Side-chain replacements in a minibinder against 7,8-dihydroneopterin aldolase

The target was 7,8-dihydroneopterin aldolase: MDKIFLKNLRLLTRIGLFEWEKQIEQIIRIDLEVGFDISKAAETDNVDYSLDYKSLSNSIKDYVSDNKHELIETLIENIANLVLVKFKVEYITISISKPGAIRDSEDVGITITRSKKSPT

The starting minibinder was: GREVQLNVFLLTPNRARVQAADGDDLREVIIDVKESDFKEKAKEVIVKALRELGFSESDVESAEVLEAKYPDDEESGNVVFYAKLLIQ

Predicted complex (target, then binder):
């Protein structure tokens, strides 16, 4: 399966349960890849058959701007669902990391993979 | 002038991650800074952070501290510095 990816999408948000996290907005990093068949766009050289990368990134930015969460777990699940529903991709693998959350580490984060459920 | 948010997260006793939000311009870098310097030399840490983040010397020279916080979080043991700056 072909993949489309965004790496190091940086967003400013308030997130986390520690008191210092409640007092500041911090930059989080998002990496994602989505399963998307690129063959039709390549055969036609026509953007209408491709995924709109700017719309994808803007949808994630708008979601994070409009919705605040305490847990990365909630944030990452909701972003994954947004992308699966809005962009008609086969699956998404997404990572969200927070720098500075754990002393003596560079980053801590979560990676999930989600796909659309088959109709039953 | 414009407001810039600066976060400094101590990673080790001698290194910190710095994040700056300058409107939509989000920058970050890892810099050398001692834990002992965090409170006693906050202005020097801010100046170093701005330079390492790539702010111009005129921005650094004009920067005024509007607000500074050292959030206390006993559970995490993190040492964090937050500053809101005014840059001309």
């Amino acid at each position: 399966m072909d993949k489309i990816f965004l790496k190091n999408l940086r967003l400013l948000t308030r997130i986390g349960l520690f008191e210092w996290e409640k007092q500041i907005e911090q930059i989080i990093r998002i990496d994602l890849e989505v399963g998307f068949d690129i063959s039709k766009a390549a055969e036609t050289d026509n953007v209408d058959y491709s995924l709109d990368y700017k719309s994808l990134s803007n949808s994630i930015k708008d979601y994070v701007s409009d919705n605040k969460h305490e847990l990365i777990e909630t944030l990452i699940e909701n972003i994954a669902n947004l992308v699966l529903v809005k962009f008609k991709v086969e699956y998404i693998t997404i990572s969200i990391s927070k720098p500075g959350a754990i002393r003596d580490s560079e980053d801590v984060g979560i990676t999930i993979t989600r796909s659309k459920k088959s109709p039953t | 002038g414009r407001e810039v948010q600066l976060n400094v997260f101590l990673l080790t006793p001698n290194r910190a991650r710095v994040q700056a939000a300058d409107g939509d311009d989000l920058r970050e870098v890892i810099i050398d800074v001692k834990e002992s310097d965090f409170k006693e030399k906050a202005k020097e840490v801010i100046v170093k952070a701005l330079r390492e983040l790539g702010f111009s010397e005129s921005d650094v020279e004009s920067a005024e501290v509007l607000e500074a916080k050292y959030p206390d979080d006993e559970e995490s043991g993190n040492v964090v510095f937050y500053a809101k700056l005014l840059i001309q």

All structures and binding effects here came from computation, not measurement.

The first mutant, Q19I/A21R, seemed in the prediction to bind less strongly than the starting design, which remained the incumbent. Binder Q19 had lain against target I27 and hydrogen bonded to its backbone, while binder A21, on the same strand, had touched target L12. The mutant could not be placed reliably. Isoleucine cannot make that side-chain hydrogen bond, and arginine may have crowded L12, but neither replacement was tried alone.

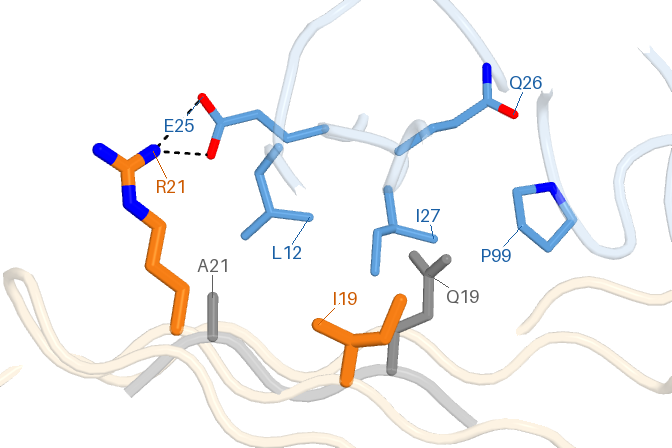
Q19I/A21R beside target L12, I27 and P99, with old side chains gray, new ones orange and target residues blue. These views use one predicted model apiece and draw its polar contacts as dashes; the text goes by what most predictions agree on, which may be fewer bonds.

Next to the incumbent, F9D/R17G was predicted to bind far worse. Binder F9, on the first strand, had nestled among target W20, I24 and G100, and binder R17 had reached target P99, E106 and D107. No trustworthy complex emerged. A carboxylate would plausibly suit that nonpolar patch badly, and glycine tends to destabilize strands, so either could have contributed.

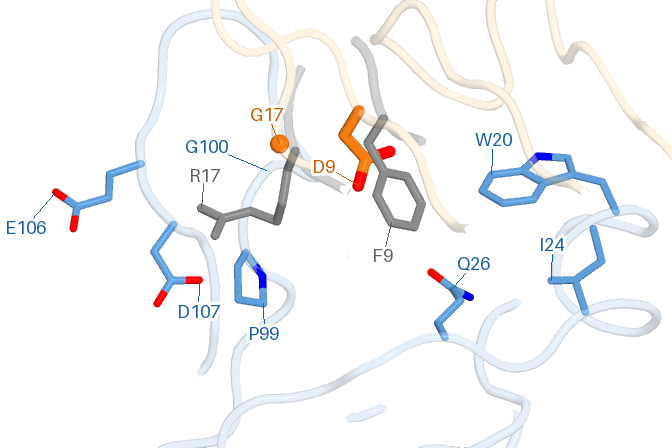
F9D/R17G with target W20, I24, P99, G100, E106 and D107.

What E75A did to modelled binding was essentially nothing. Binder E75, in a loop, had only grazed target F18, and alanine made no lasting contact, so there was apparently little to lose. Glutamate stayed.

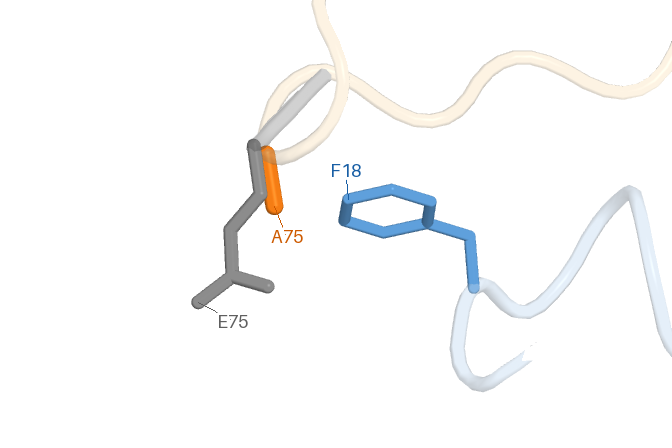
E75A near target F18.

What N7R/E35M produced was weaker predicted binding, and the pair was dropped. Binder N7, on the first strand, had hydrogen bonded to the backbone of target E25, and binder E35, on the first helix, had formed a salt bridge with target R103. Methionine cannot supply that charge, and arginine was perhaps too long for the backbone bond, but the mutant's placement was too uncertain to tell.

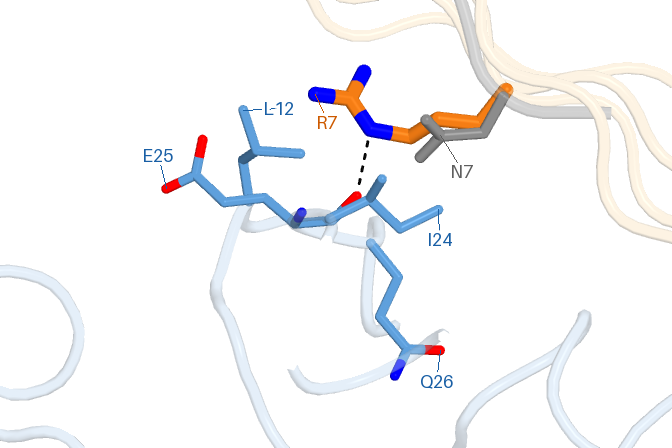
N7R with target L12, I24, E25 and Q26.

R17H appeared to leave computed affinity higher, and this mutant became the incumbent. On the binder's second strand, arginine had made a salt bridge with target D107 and a hydrogen bond to the backbone of target E106, but it also sat near the positive charge of target R29. Histidine gave up both bonds, kept the contact with target P99 and added target G100, while binder E28 settled against target I27. Relief of repulsion and a closer fit probably outweighed the lost polar interactions.

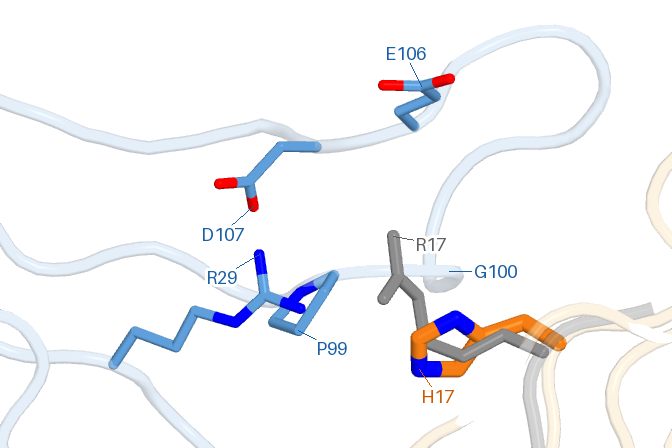
R17H among target R29, P99, G100, E106 and D107.

Given E75Y, the model expected diminished binding, so glutamate stayed again. The tyrosine rested on target F18, whereas binder E75 had held no stable contact. The contacts did not explain the loss, a reminder that an extra aromatic pairing need not help.

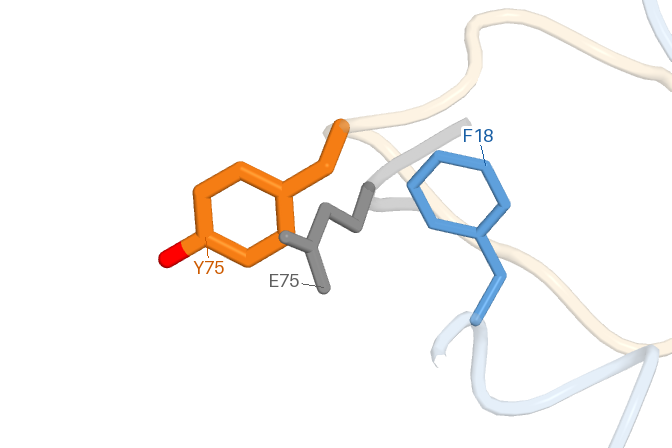
E75Y beside target F18.

The P71F mutant seemed, as modelled, to bind more strongly than the incumbent and took its place. Binder P71, on the fourth strand, already touched target W20 and Q23, and phenylalanine kept those partners. New hydrogen bonds appeared around it, from binder K69 to target Q23 and between binder S76 and N78 and target W20. A larger nonpolar side chain probably covered the tryptophan better, and removing proline may have let the strand adopt a more regular shape.

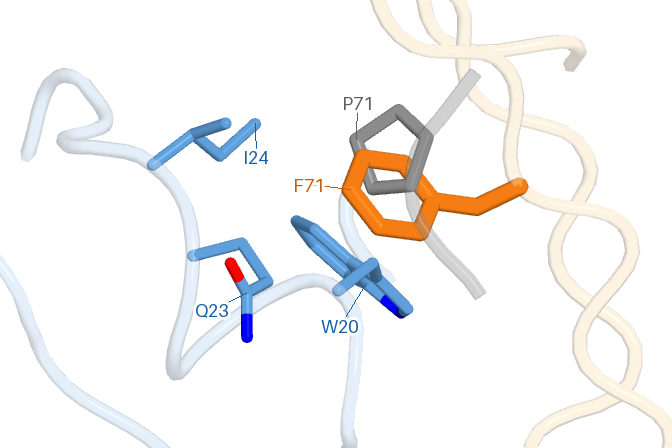
P71F with target W20, Q23 and I24.

Compared with that incumbent, N7Y was predicted to bind far worse and was discarded. Tyrosine leaned on target L12 and I24 but lost asparagine's hydrogen bond to the backbone of target E25. Binder Q5 lost its bond to that backbone too, and binder E28 and K69 let go of target I27 and Q23, although binder Q19 gained a bond to the backbone of target P99. The bulky ring likely disturbed a close polar fit that nonpolar contact could not replace.

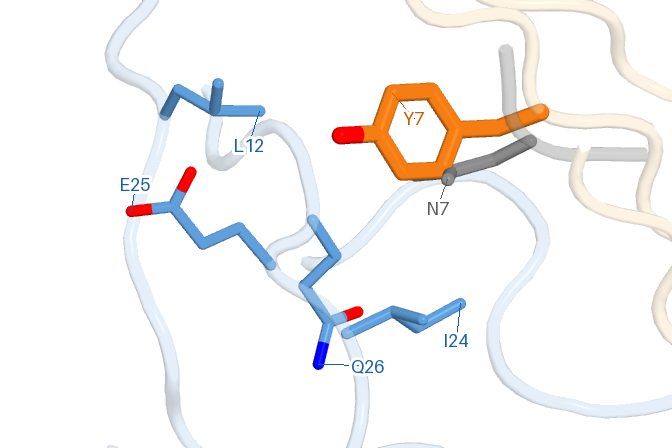
N7Y with target L12, I24, E25 and Q26.

S76H did essentially nothing to predicted binding and was not kept. Histidine in this binder loop still touched target F18 but lacked serine's hydrogen bond to target W20, and binder D73 and E75 stopped resting against target W20 and F18, respectively. These loop contacts were apparently dispensable or compensated for.

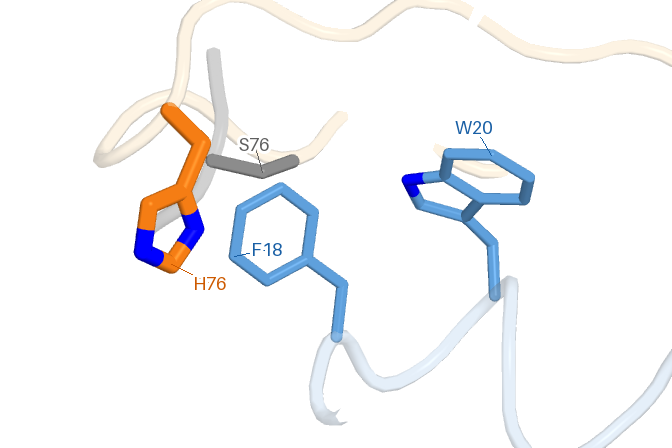
S76H next to target F18 and W20.

What H17L produced was about the same computed binding, so histidine remained. Leucine touched target P99 but not G100, and target R10 lost a backbone hydrogen bond from binder L26 and a salt bridge with binder E28. That leucine matched histidine suggested that the earlier gain owed more to removing arginine than to anything special about the imidazole ring.

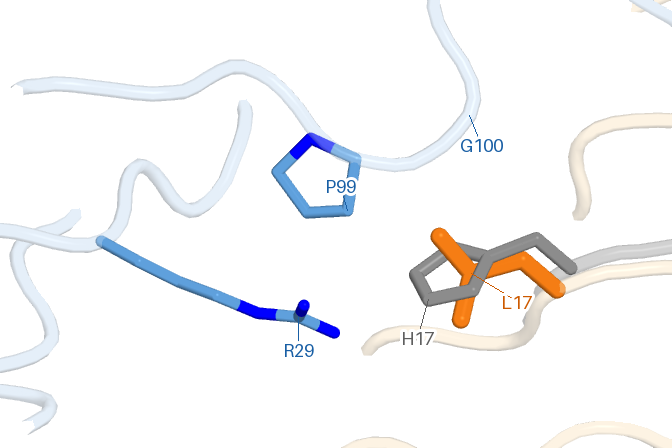
H17L with target R29, P99 and G100.

K69I appeared to leave predicted affinity where it was, and lysine was retained. Binder K69, on the fourth strand, had hydrogen bonded to target Q23, while isoleucine found no consistent partner. A bond between flexible polar side chains competes with water and may have been worth little.

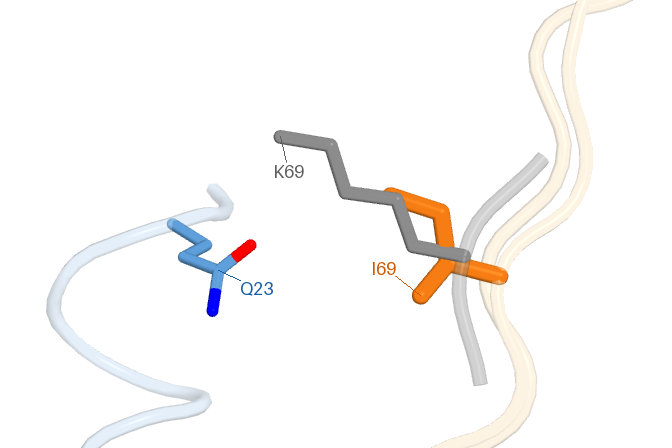
K69I near target Q23.

Given F71S/S76L, the model expected greatly diminished binding, and the incumbent stood. Binder S71 only brushed target W20, where phenylalanine had lain against both W20 and Q23. Binder L76 still met target F18 but made no hydrogen bond to W20. Binder Q5, K69 and N78 also lost their bonds to target E25, Q23 and W20, respectively. Since position 76 had tolerated histidine, lost nonpolar bulk at 71 was the likelier cause, though the pair was never separated.

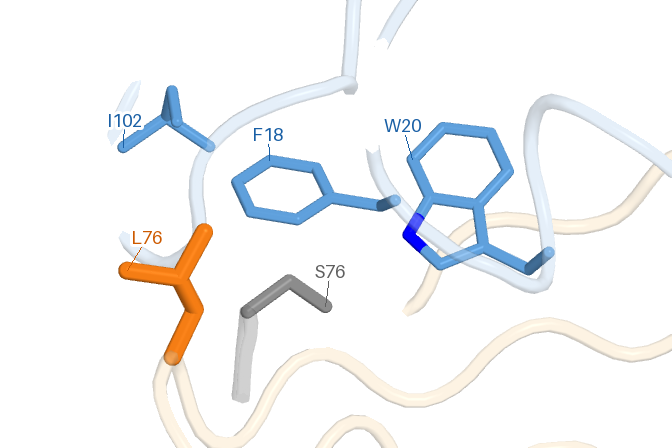
S76L with target F18, W20 and I102.

The L10A/F71L mutant seemed in the prediction to bind more strongly than the incumbent, and both replacements were carried forward. Binder position 10, on the first strand, only skimmed target R103 before and after, and binder L71 kept the contacts with target W20 and Q23. Binder F9 gained target Q26, while binder E28 and K69 lost target I27 and Q23. Leucine may have fitted the tryptophan better, or alanine may have let the first strand settle, but neither could be credited alone.

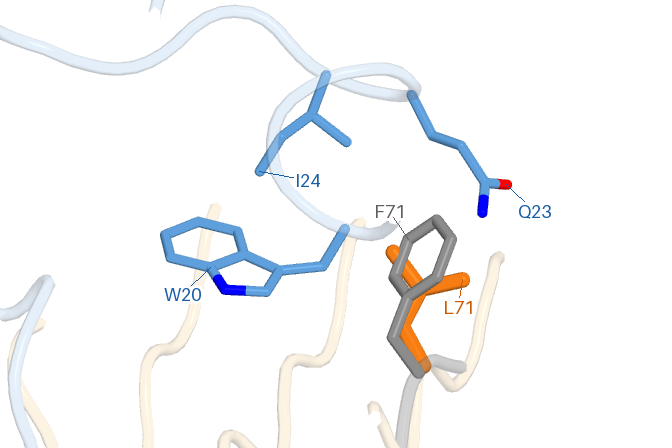
F71L with target W20, Q23 and I24.

Next to the new incumbent, I30Q/S76D was modelled as binding worse and was set aside. Binder I30, on the third strand, had pressed against target E106, which glutamine scarcely reached. Binder D76 stayed on target F18 but hydrogen bonded to the backbone of target E19 instead of to W20. Binder F9, L11 and D73 lost packing against target Q26, G100 and W20, respectively, though binder E28 regained target I27. Looser packing or an added negative charge near E19 could each have been responsible.

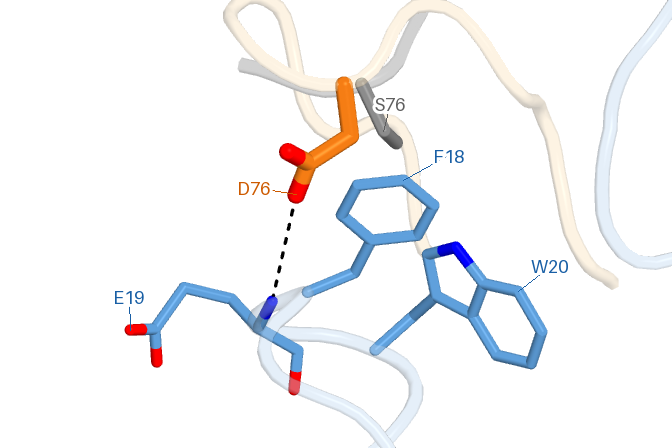
S76D with target F18, E19 and W20.

What V79I did to expected binding was essentially nothing, so valine stayed. Either residue, on the binder's fifth strand, made only glancing contact with target R103, presumably leaving the extra carbon little to do.

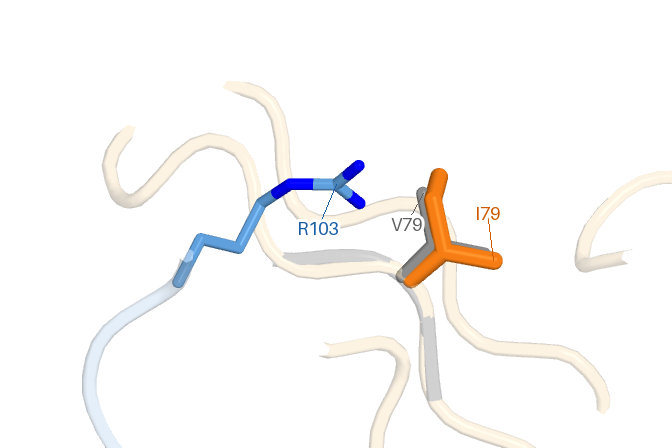
V79I near target R103.

R27Q produced unaltered binding in the prediction and was not adopted. Binder R27, on the third strand, had grazed target R10 and I27, and glutamine grazed only I27. Binder E28 gained packing against both while binder L26 lost I27, shifts that may have cancelled out.

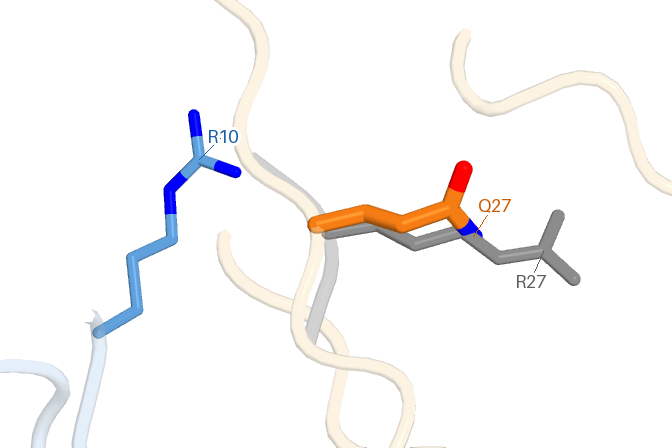
R27Q near target R10.

The best design overall carried L10A/R17H/P71L and was predicted to bind far better than the start: GREVQLNVFALTPNRAHVQAADGDDLREVIIDVKESDFKEKAKEVIVKALRELGFSESDVESAEVLEAKYLDDEESGNVVFYAKLLIQ

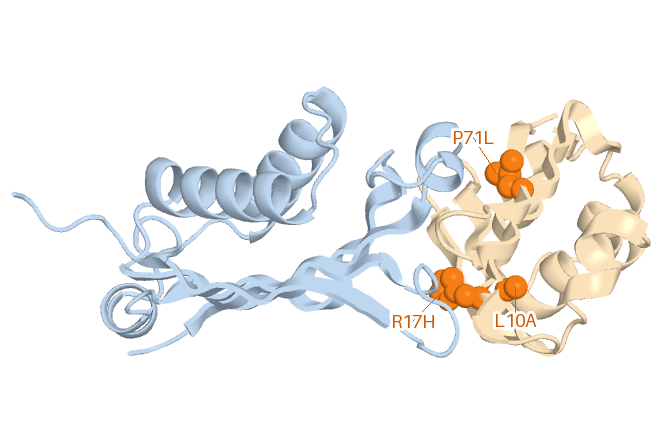
The whole final complex, with the target pale blue, the binder pale orange and side chains that differ from the start as orange spheres.

Taken together, the predictions favored nonpolar cover around target W20 and I24, supplied by binder F9, L71, V80 and Y82 and edged with hydrogen bonds from binder D73, S76 and N78. Binder position 71 did best with a sizeable hydrophobic residue, phenylalanine or leucine. At binder position 17, against target P99 and near target R29, histidine or leucine was preferable to arginine. The best models also kept amide side chains at binder positions 5, 7 and 19 to bond with the backbone of target E25 and I27, nonpolar contacts from binder A21, L26 and I30, and salt bridges from binder E28 and E35 to target arginines, although of these only position 7 was tested alone.

The predictions argued against tyrosine at binder positions 7 and 75, proline at 71 and, on the evidence of paired replacements, small polar residues at 9 or 71. The replacements tried at the binder's peripheral positions 27, 69 and 79 offered no computed gain.